A phenylalanine on a target helix, flanked by a tyrosine and several basic side chains, marks the centre of this binding site. The target is an HTH merR-type domain-containing protein from Pseudomonadota, and the binder is a helical minibinder of 74 residues. All structures and binding changes described here are computed predictions, not experimental observations.

Target sequence: MTTDLQTRSEADEVRERVFCTISDVAKEVGVEQYVLRFWESKFPQINPIKRRGRRLYDRQNVAIIKKIKHMLYDRGYTIRGAQLELRRKQSMSKTVAEGSDGLIQLLRRMTEMRDMLIKKLNGM

Starting binder: PSPAERARGRRERKERVKELLAAIEGGEDRADELIELFENITMPQFIELADDLSAEDPTALERVLDVIEAAAAQ

The predicted pose of the binder on its target:
């Protein structure tokens, strides 16, 4: 039974160190597992990786889950209210980072040019 | 709301979910109604509902979640 495990061991170990199971996430976040299962069905922003028949949550997923908990438990949002808020934030983030490439790139260049001009004016 | 109104709302949600689950398992296309119910409650109400369903039928909550998950996959 010779396998490719040795050629992947470092990458697999790094991935496993940054990934959590649903049980681990539930303990870290402080909610029951069925709550997380429900949130996964309602919040597409939670997108665990399915590997070897298991769901694995990276740190981005855990951060999103913590944000959802805060909205629902501390801010008193309903599920629908939290869904709308996350869509608004996701749309903003994608527009800046992953939205229309041409527009994002142009805005970034204009910002950089503005910052350089401000530095030159202050250096005078 | 009063304690009596909260208790009535709690019972009505449980009975509504039981009715919808039975109808859906019987082949009716009513998953959207179940989803809307769960989207419009707070987390304390959700936890109460989950506890009530599980106390009456230990498999009910899992079956409800299965329905919601299947609908979300579409």
């Amino acid at each position: 039974m010779t396998t490719d495990l040795q050629t992947r061991s470092e990458a697999d170990e790094v991935r496993e160190r940054v990934f959590c199971t649903i049980s681990d996430v539930a303990k870290e976040v402080g909610v029951e597992q069925y709550v997380l299962r429900f949130w996964e069905s309602k919040f597409p922003q939670i997108n665990p990786i399915k590997r070897r028949g298991r769901r694995l949550y990276d740190r981005q997923n855990v951060a999103i889950i913590k944000k959802i908990k805060h909205m629902l438990y501390d801010r008193g949002y309903t599920i629908r209210g939290a869904q709308l808020e996350l869509r608004r934030k996701q749309s903003m983030s994608k527009t800046v980072a992953e939205g229309s490439d041409g527009l994002i790139q142009l805005l970034r260049r204009m910002t950089e040019m503005r910052d350089m001009l401000i530095k030159k004016l202050n250096g005078m | 709301p009063s304690p009596a109104e909260r208790a009535r709302g709690r019972r009505e949600r449980k009975e509504r979910v039981k009715e919808l689950l039975a109808a859906i398992e019987g082949g009716e296309d009513r998953a959207d109604e179940l989803i809307e119910l769960f989207e419009n409650i707070t987390m304390p109400q959700f936890i109460e509902l989950a506890d009530d369903l599980s106390a009456e039928d230990p498999t009910a909550l899992e079956r409800v979640l299965d329905v919601i998950e299947a609908a979300a996959a579409q």

That central residue, target Phe38, lies against the binder's own Phe38, Phe46 and Leu65. Binder Met43 sits in a neighbouring hydrophobic pocket, while acidic residues on the binder's second and fourth helices pair with target Arg37, Lys42 and Arg80.

The first mutant changes binder Glu62 to Thr, and predicted binding is weaker than for the starting design. Glu62, on the fourth helix, only grazes target Arg37, yet with threonine the binder has no reliable placement on the target. A negative charge near that arginine may help even without close contact.

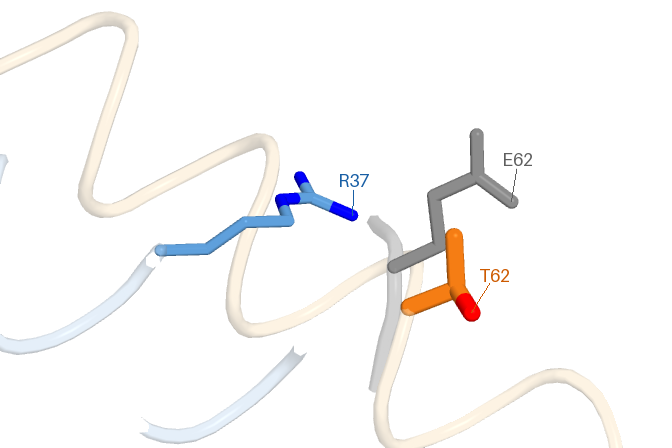
Binder Glu62 to Thr beside target Arg37, with the old side chain in gray, the new one in orange and the target in blue. Dashes in these pictures mark polar contacts in a single prediction; the text follows the consensus of the predictions, so the two can differ.

Swapping binder Glu39 to Trp and Leu65 to Glu gives a mutant that underperforms the start in silico. Glu39 forms salt bridges with target Lys42 and Arg80, and Leu65 rests against target Tyr34, Arg37 and Phe38. The new complex is uncertain. Losing the salt bridges could be responsible, as could putting a charge against aromatic rings.

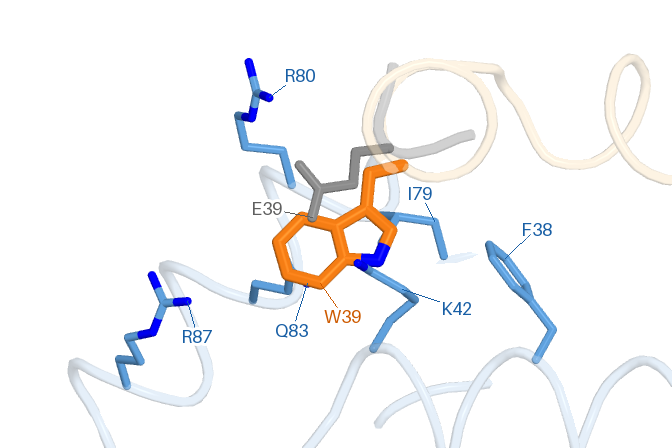
Binder Glu39 to Trp, laid onto the earlier design's pose, near target Phe38, Lys42 and Arg80.

With binder Ile35 to Glu and Met43 to Phe, predicted binding is about unchanged, and the start remains the best design so far. Glu35 gains a salt bridge to target Lys42, and Phe43 meets the same target residues as methionine: Val35, Trp39, Leu72 and Tyr73. Binder Glu69 stops leaning on target Arg37. The swaps may each be neutral, or they may cancel.

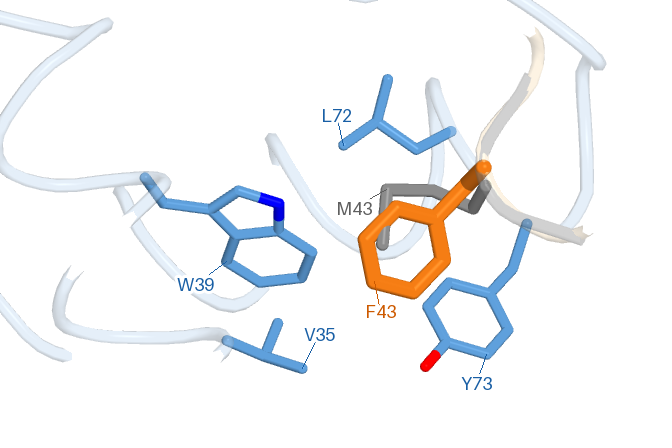
Binder Met43 to Phe among target Val35, Trp39, Leu72 and Tyr73, with the old binder laid onto the new pose.

Binder Ile47 to Tyr, together with Glu62 to Trp, makes a poorer predicted binder. In the start, Ile47 on the third helix touches target Tyr34, and Glu62 lies at the fringe of target Arg37. No dependable arrangement emerges for the mutant, so crowding by the larger rings cannot be separated from loss of the charge.

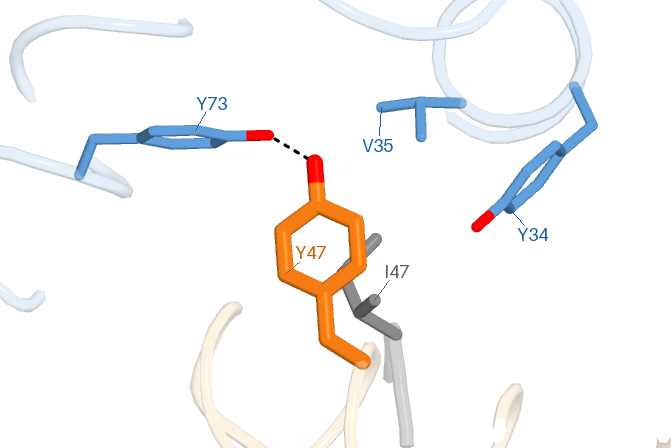
Binder Ile47 to Tyr, shown with target Tyr34, Val35 and Tyr73.

The mutant combining binder Glu39 to Thr and Glu69 to Ser is inferior to the start by the score. Glu39 pairs with target Lys42 and Arg80, and Glu69 both lies along and pairs with target Arg37. Short hydroxyl side chains cannot replace those salt bridges, a plausible cause, though the mutant's own contacts are unresolved.

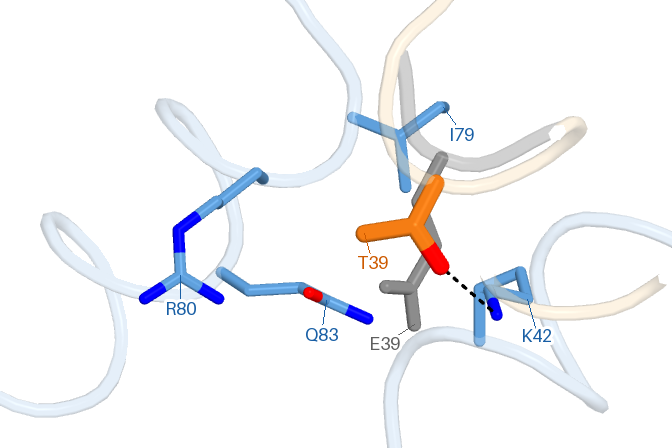
Binder Glu39 to Thr, shown with target Lys42, Ile79, Arg80 and Gln83.

Changing binder Glu62 to Ile weakens predicted binding. The glancing contact with target Arg37 gives way to a complex too uncertain to read. A hydrophobic side chain fails here as polar threonine does, which points to the missing charge, although both also branch near the backbone in a way that helices tend to disfavor.

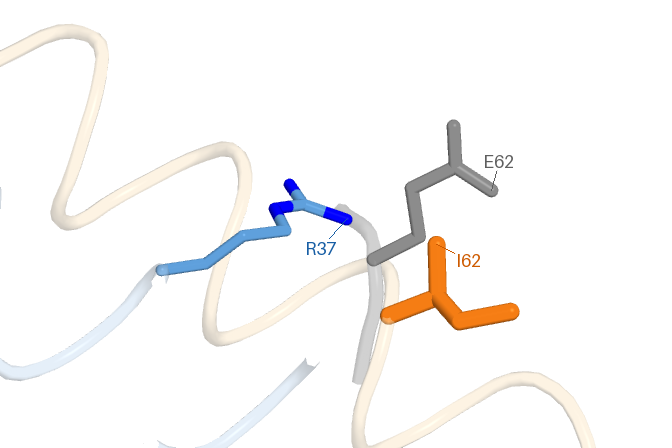
Binder Glu62 to Ile next to target Arg37.

Binder Glu62 to Trp, this time alone, also underperforms in silico. Tryptophan could in principle stack on target Arg37, which the glutamate only skims, but no trustworthy bound structure results. Since tryptophan lacks the branching of threonine and isoleucine, loss of the acid is the simplest shared explanation.

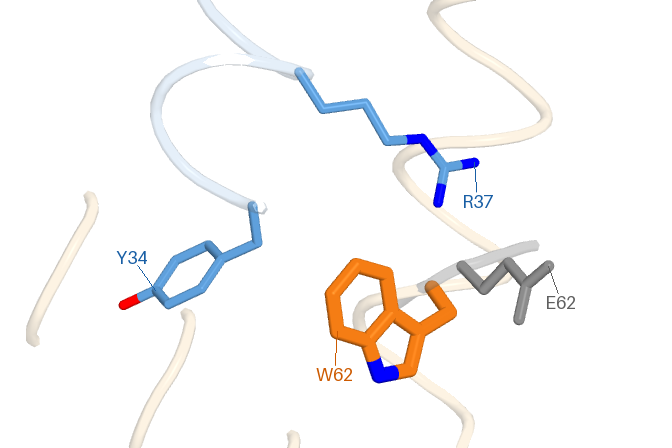
Binder Glu62 to Trp near target Tyr34 and Arg37.

Swapping binder Ile35 to Val makes predicted binding far stronger, and this mutant becomes the best design so far. Ile35, on the second helix, hardly reaches target Lys42, whereas Val35 hydrogen-bonds to it through the binder backbone. Valine is smaller by a single carbon, and the trim may let the helix settle closer to the lysine.

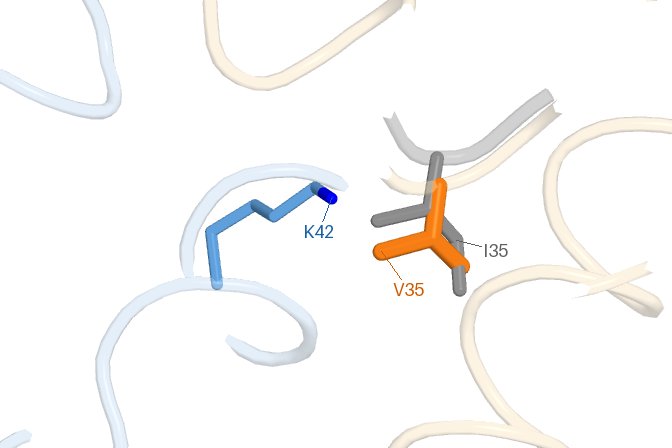
Binder Ile35 to Val beside target Lys42.

On the Val35 design, binder Phe38 to Leu plus Ile68 to Pro comes out about level by the score, and the pair is not kept. Leu38 retains the contact with target Phe38, while Pro68 gives up isoleucine's light touch on target Ser41 and Lys42. Binder Glu39 now meets target Ile79, and binder Glu62 pairs with target Arg37. Against that, the Val35 hydrogen bond disappears, and binder Leu65 and Ala72 leave target Arg37 and Ser41, respectively.

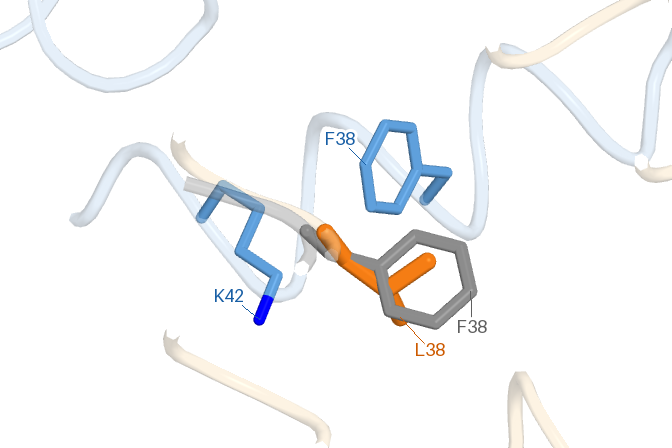
Binder Phe38 to Leu, shown with target Phe38 and Lys42.

Binder Phe46 to Leu yields a much poorer predicted binder than the Val35 design. Phe46 projects from the third helix onto the rings of target Tyr34 and Phe38, and with leucine the binder cannot be placed with any assurance. Hydrophobic character alone seems insufficient for this aromatic patch.

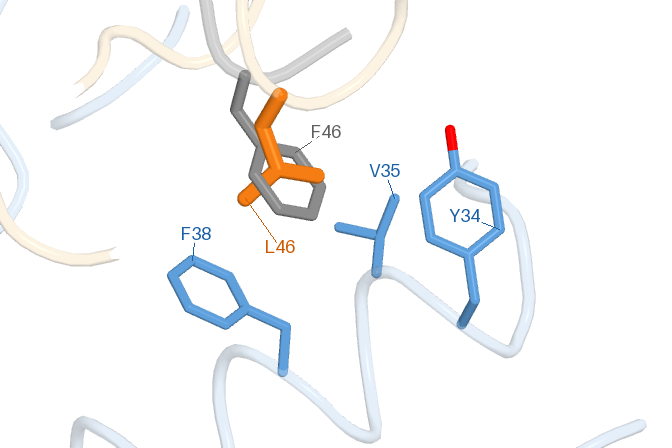
Binder Phe46 to Leu against target Tyr34, Val35 and Phe38.

With binder Phe46 to Met, the mutant is likewise far inferior by the score. Methionine is longer and more flexible than leucine, but no credible interface replaces the one in which Phe46 meets target Tyr34 and Phe38. Together, these swaps suggest that the broad, flat ring is what matters.

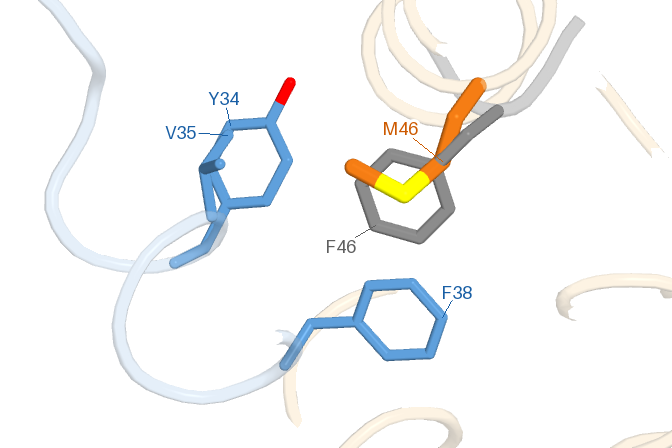
Binder Phe46 to Met, shown with target Tyr34, Val35 and Phe38.

Changing binder Met43 to Gln leaves predicted binding much weaker. Methionine occupies the pocket lined by target Val35, Trp39, Leu72 and Tyr73, and the mutant's binding geometry is undetermined. Glutamine has a similar length, so the likely problem is the cost of burying a polar amide among hydrophobic side chains.

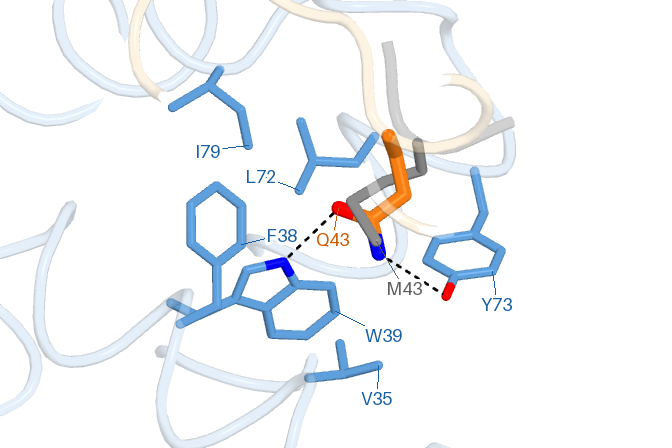
Binder Met43 to Gln among target Val35, Phe38, Trp39, Leu72, Tyr73 and Ile79.

The binder Glu39 to Gly mutant underperforms the Val35 design in silico. Its main chain still hydrogen-bonds to that of target Arg80, but the salt bridge to Arg80 and the contact with target Lys42 are gone. The side chain therefore appears to contribute in its own right, though glycine may also loosen the helix.

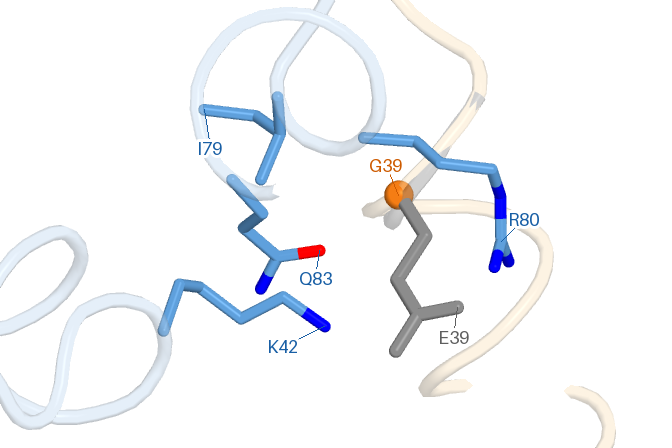
Binder Glu39 to Gly near target Lys42, Ile79, Arg80 and Gln83.

Binder Phe38 to Leu, made alone, gives a better predicted binder and joins Val35 in the best design so far. Leucine still rests on target Phe38, and binder Leu65 gains contact with target Tyr34, although the Val35 hydrogen bond to target Lys42 is lost. The smaller side chain may fit more easily against the target's ring. In the earlier pairing, Pro68 probably cancelled this benefit by disturbing the fourth helix.

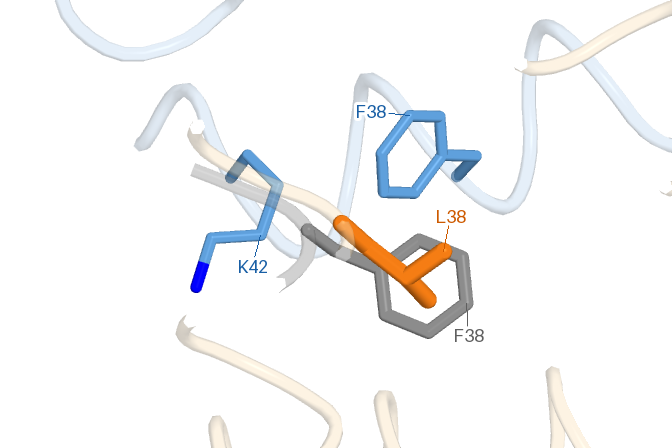
Binder Phe38 to Leu beside target Phe38 and Lys42.

Binder Glu39 to Asp with Glu62 to Asp is far superior by the score, and both swaps are carried forward. Asp39 keeps the salt bridges to target Lys42 and Arg80 and the backbone bond to Arg80. It trades packing against target Lys42 and Ile79 for packing against Arg80, and adds a hydrogen bond to target Gln83. Asp62 forms a salt bridge with target Arg37, which glutamate only brushes.

Elsewhere, the Val35 hydrogen bond returns, binder Met43 reaches target Phe38, and binder Ile68 meets target Ser41. Shorter acids may allow a closer approach while preserving charge, but neither swap can be credited separately.

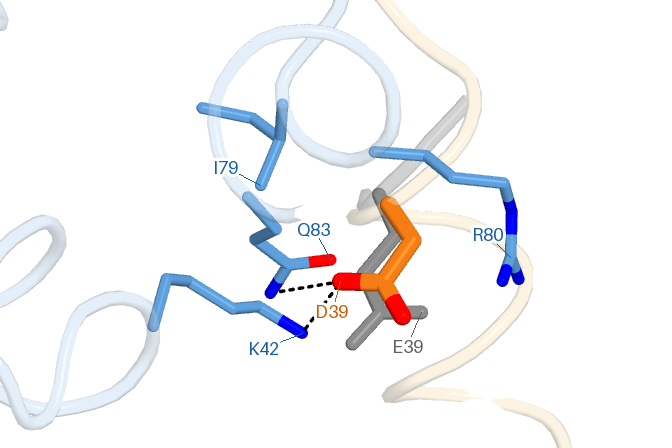
Binder Glu39 to Asp among target Lys42, Ile79, Arg80 and Gln83.

Swapping binder Met43 to Leu in that design makes predicted binding far weaker. Leucine still touches target Val35, Trp39, Leu72 and Tyr73 but misses target Phe38. Binder Pro44 and Phe46 gain contacts with target Tyr73 and Val35, respectively, while binder Val35, Ile47 and Ile68 lose theirs with target Lys42, Tyr34 and Ser41. The shorter, branched side chain may fit the pocket only by shifting the rest of the binder.

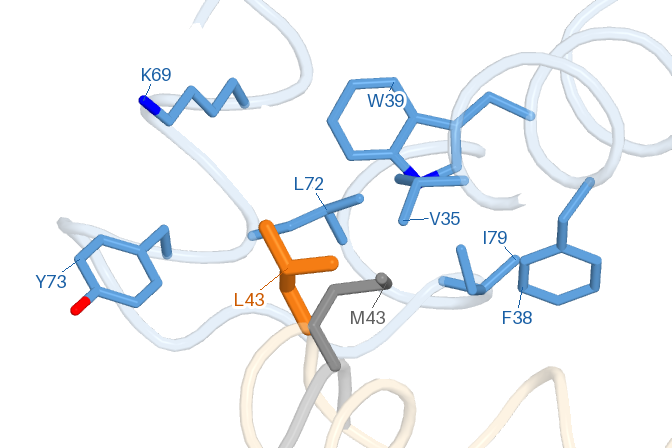
Binder Met43 to Leu, with target residues including Val35, Phe38, Trp39, Leu72 and Tyr73.

The best design overall carries Ile35 to Val, Phe38 to Leu, Glu39 to Asp and Glu62 to Asp. It far outperforms the start in silico, and its interface is modelled with confidence.

Final binder: PSPAERARGRRERKERVKELLAAIEGGEDRADELVELLDNITMPQFIELADDLSAEDPTALDRVLDVIEAAAAQ

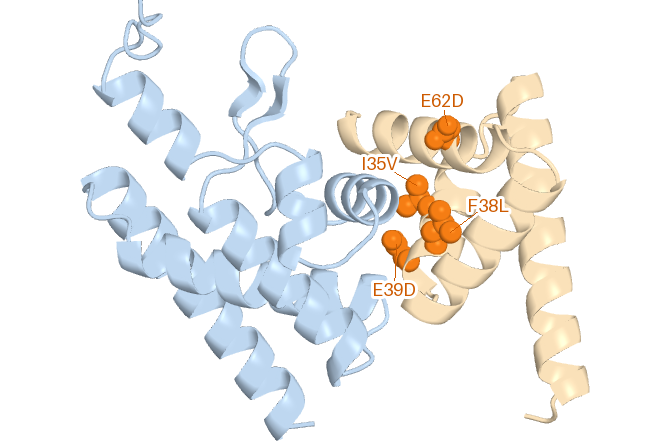
The whole final complex, with the target in pale blue, the binder in pale orange and the side chains that differ from the start as orange spheres.

For this target, the predictions favor a hydrophobic centre bordered by acids. At the centre, they prefer phenylalanine at binder position 46, against target Tyr34 and Phe38, and methionine at binder position 43, in the pocket around target Trp39. Phenylalanine may be tolerated at 43, but it appears only alongside another swap. On the binder's second helix, the smaller hydrophobics Val35 and Leu38 are favored beside target Lys42 and Phe38.

At the edges, the predictions favor negative charge at binder position 39, facing target Lys42 and Arg80, and at binder position 62, facing target Arg37, with aspartate at both doing best. Binder Glu36, Asp66 and Glu69 add modelled salt bridges to the same arginines, though their individual worth is untested. The binder changes to avoid, on these predictions, are uncharged residues at 39 or 62, leucine or methionine at 46, glutamine or leucine at 43, and probably proline at 68.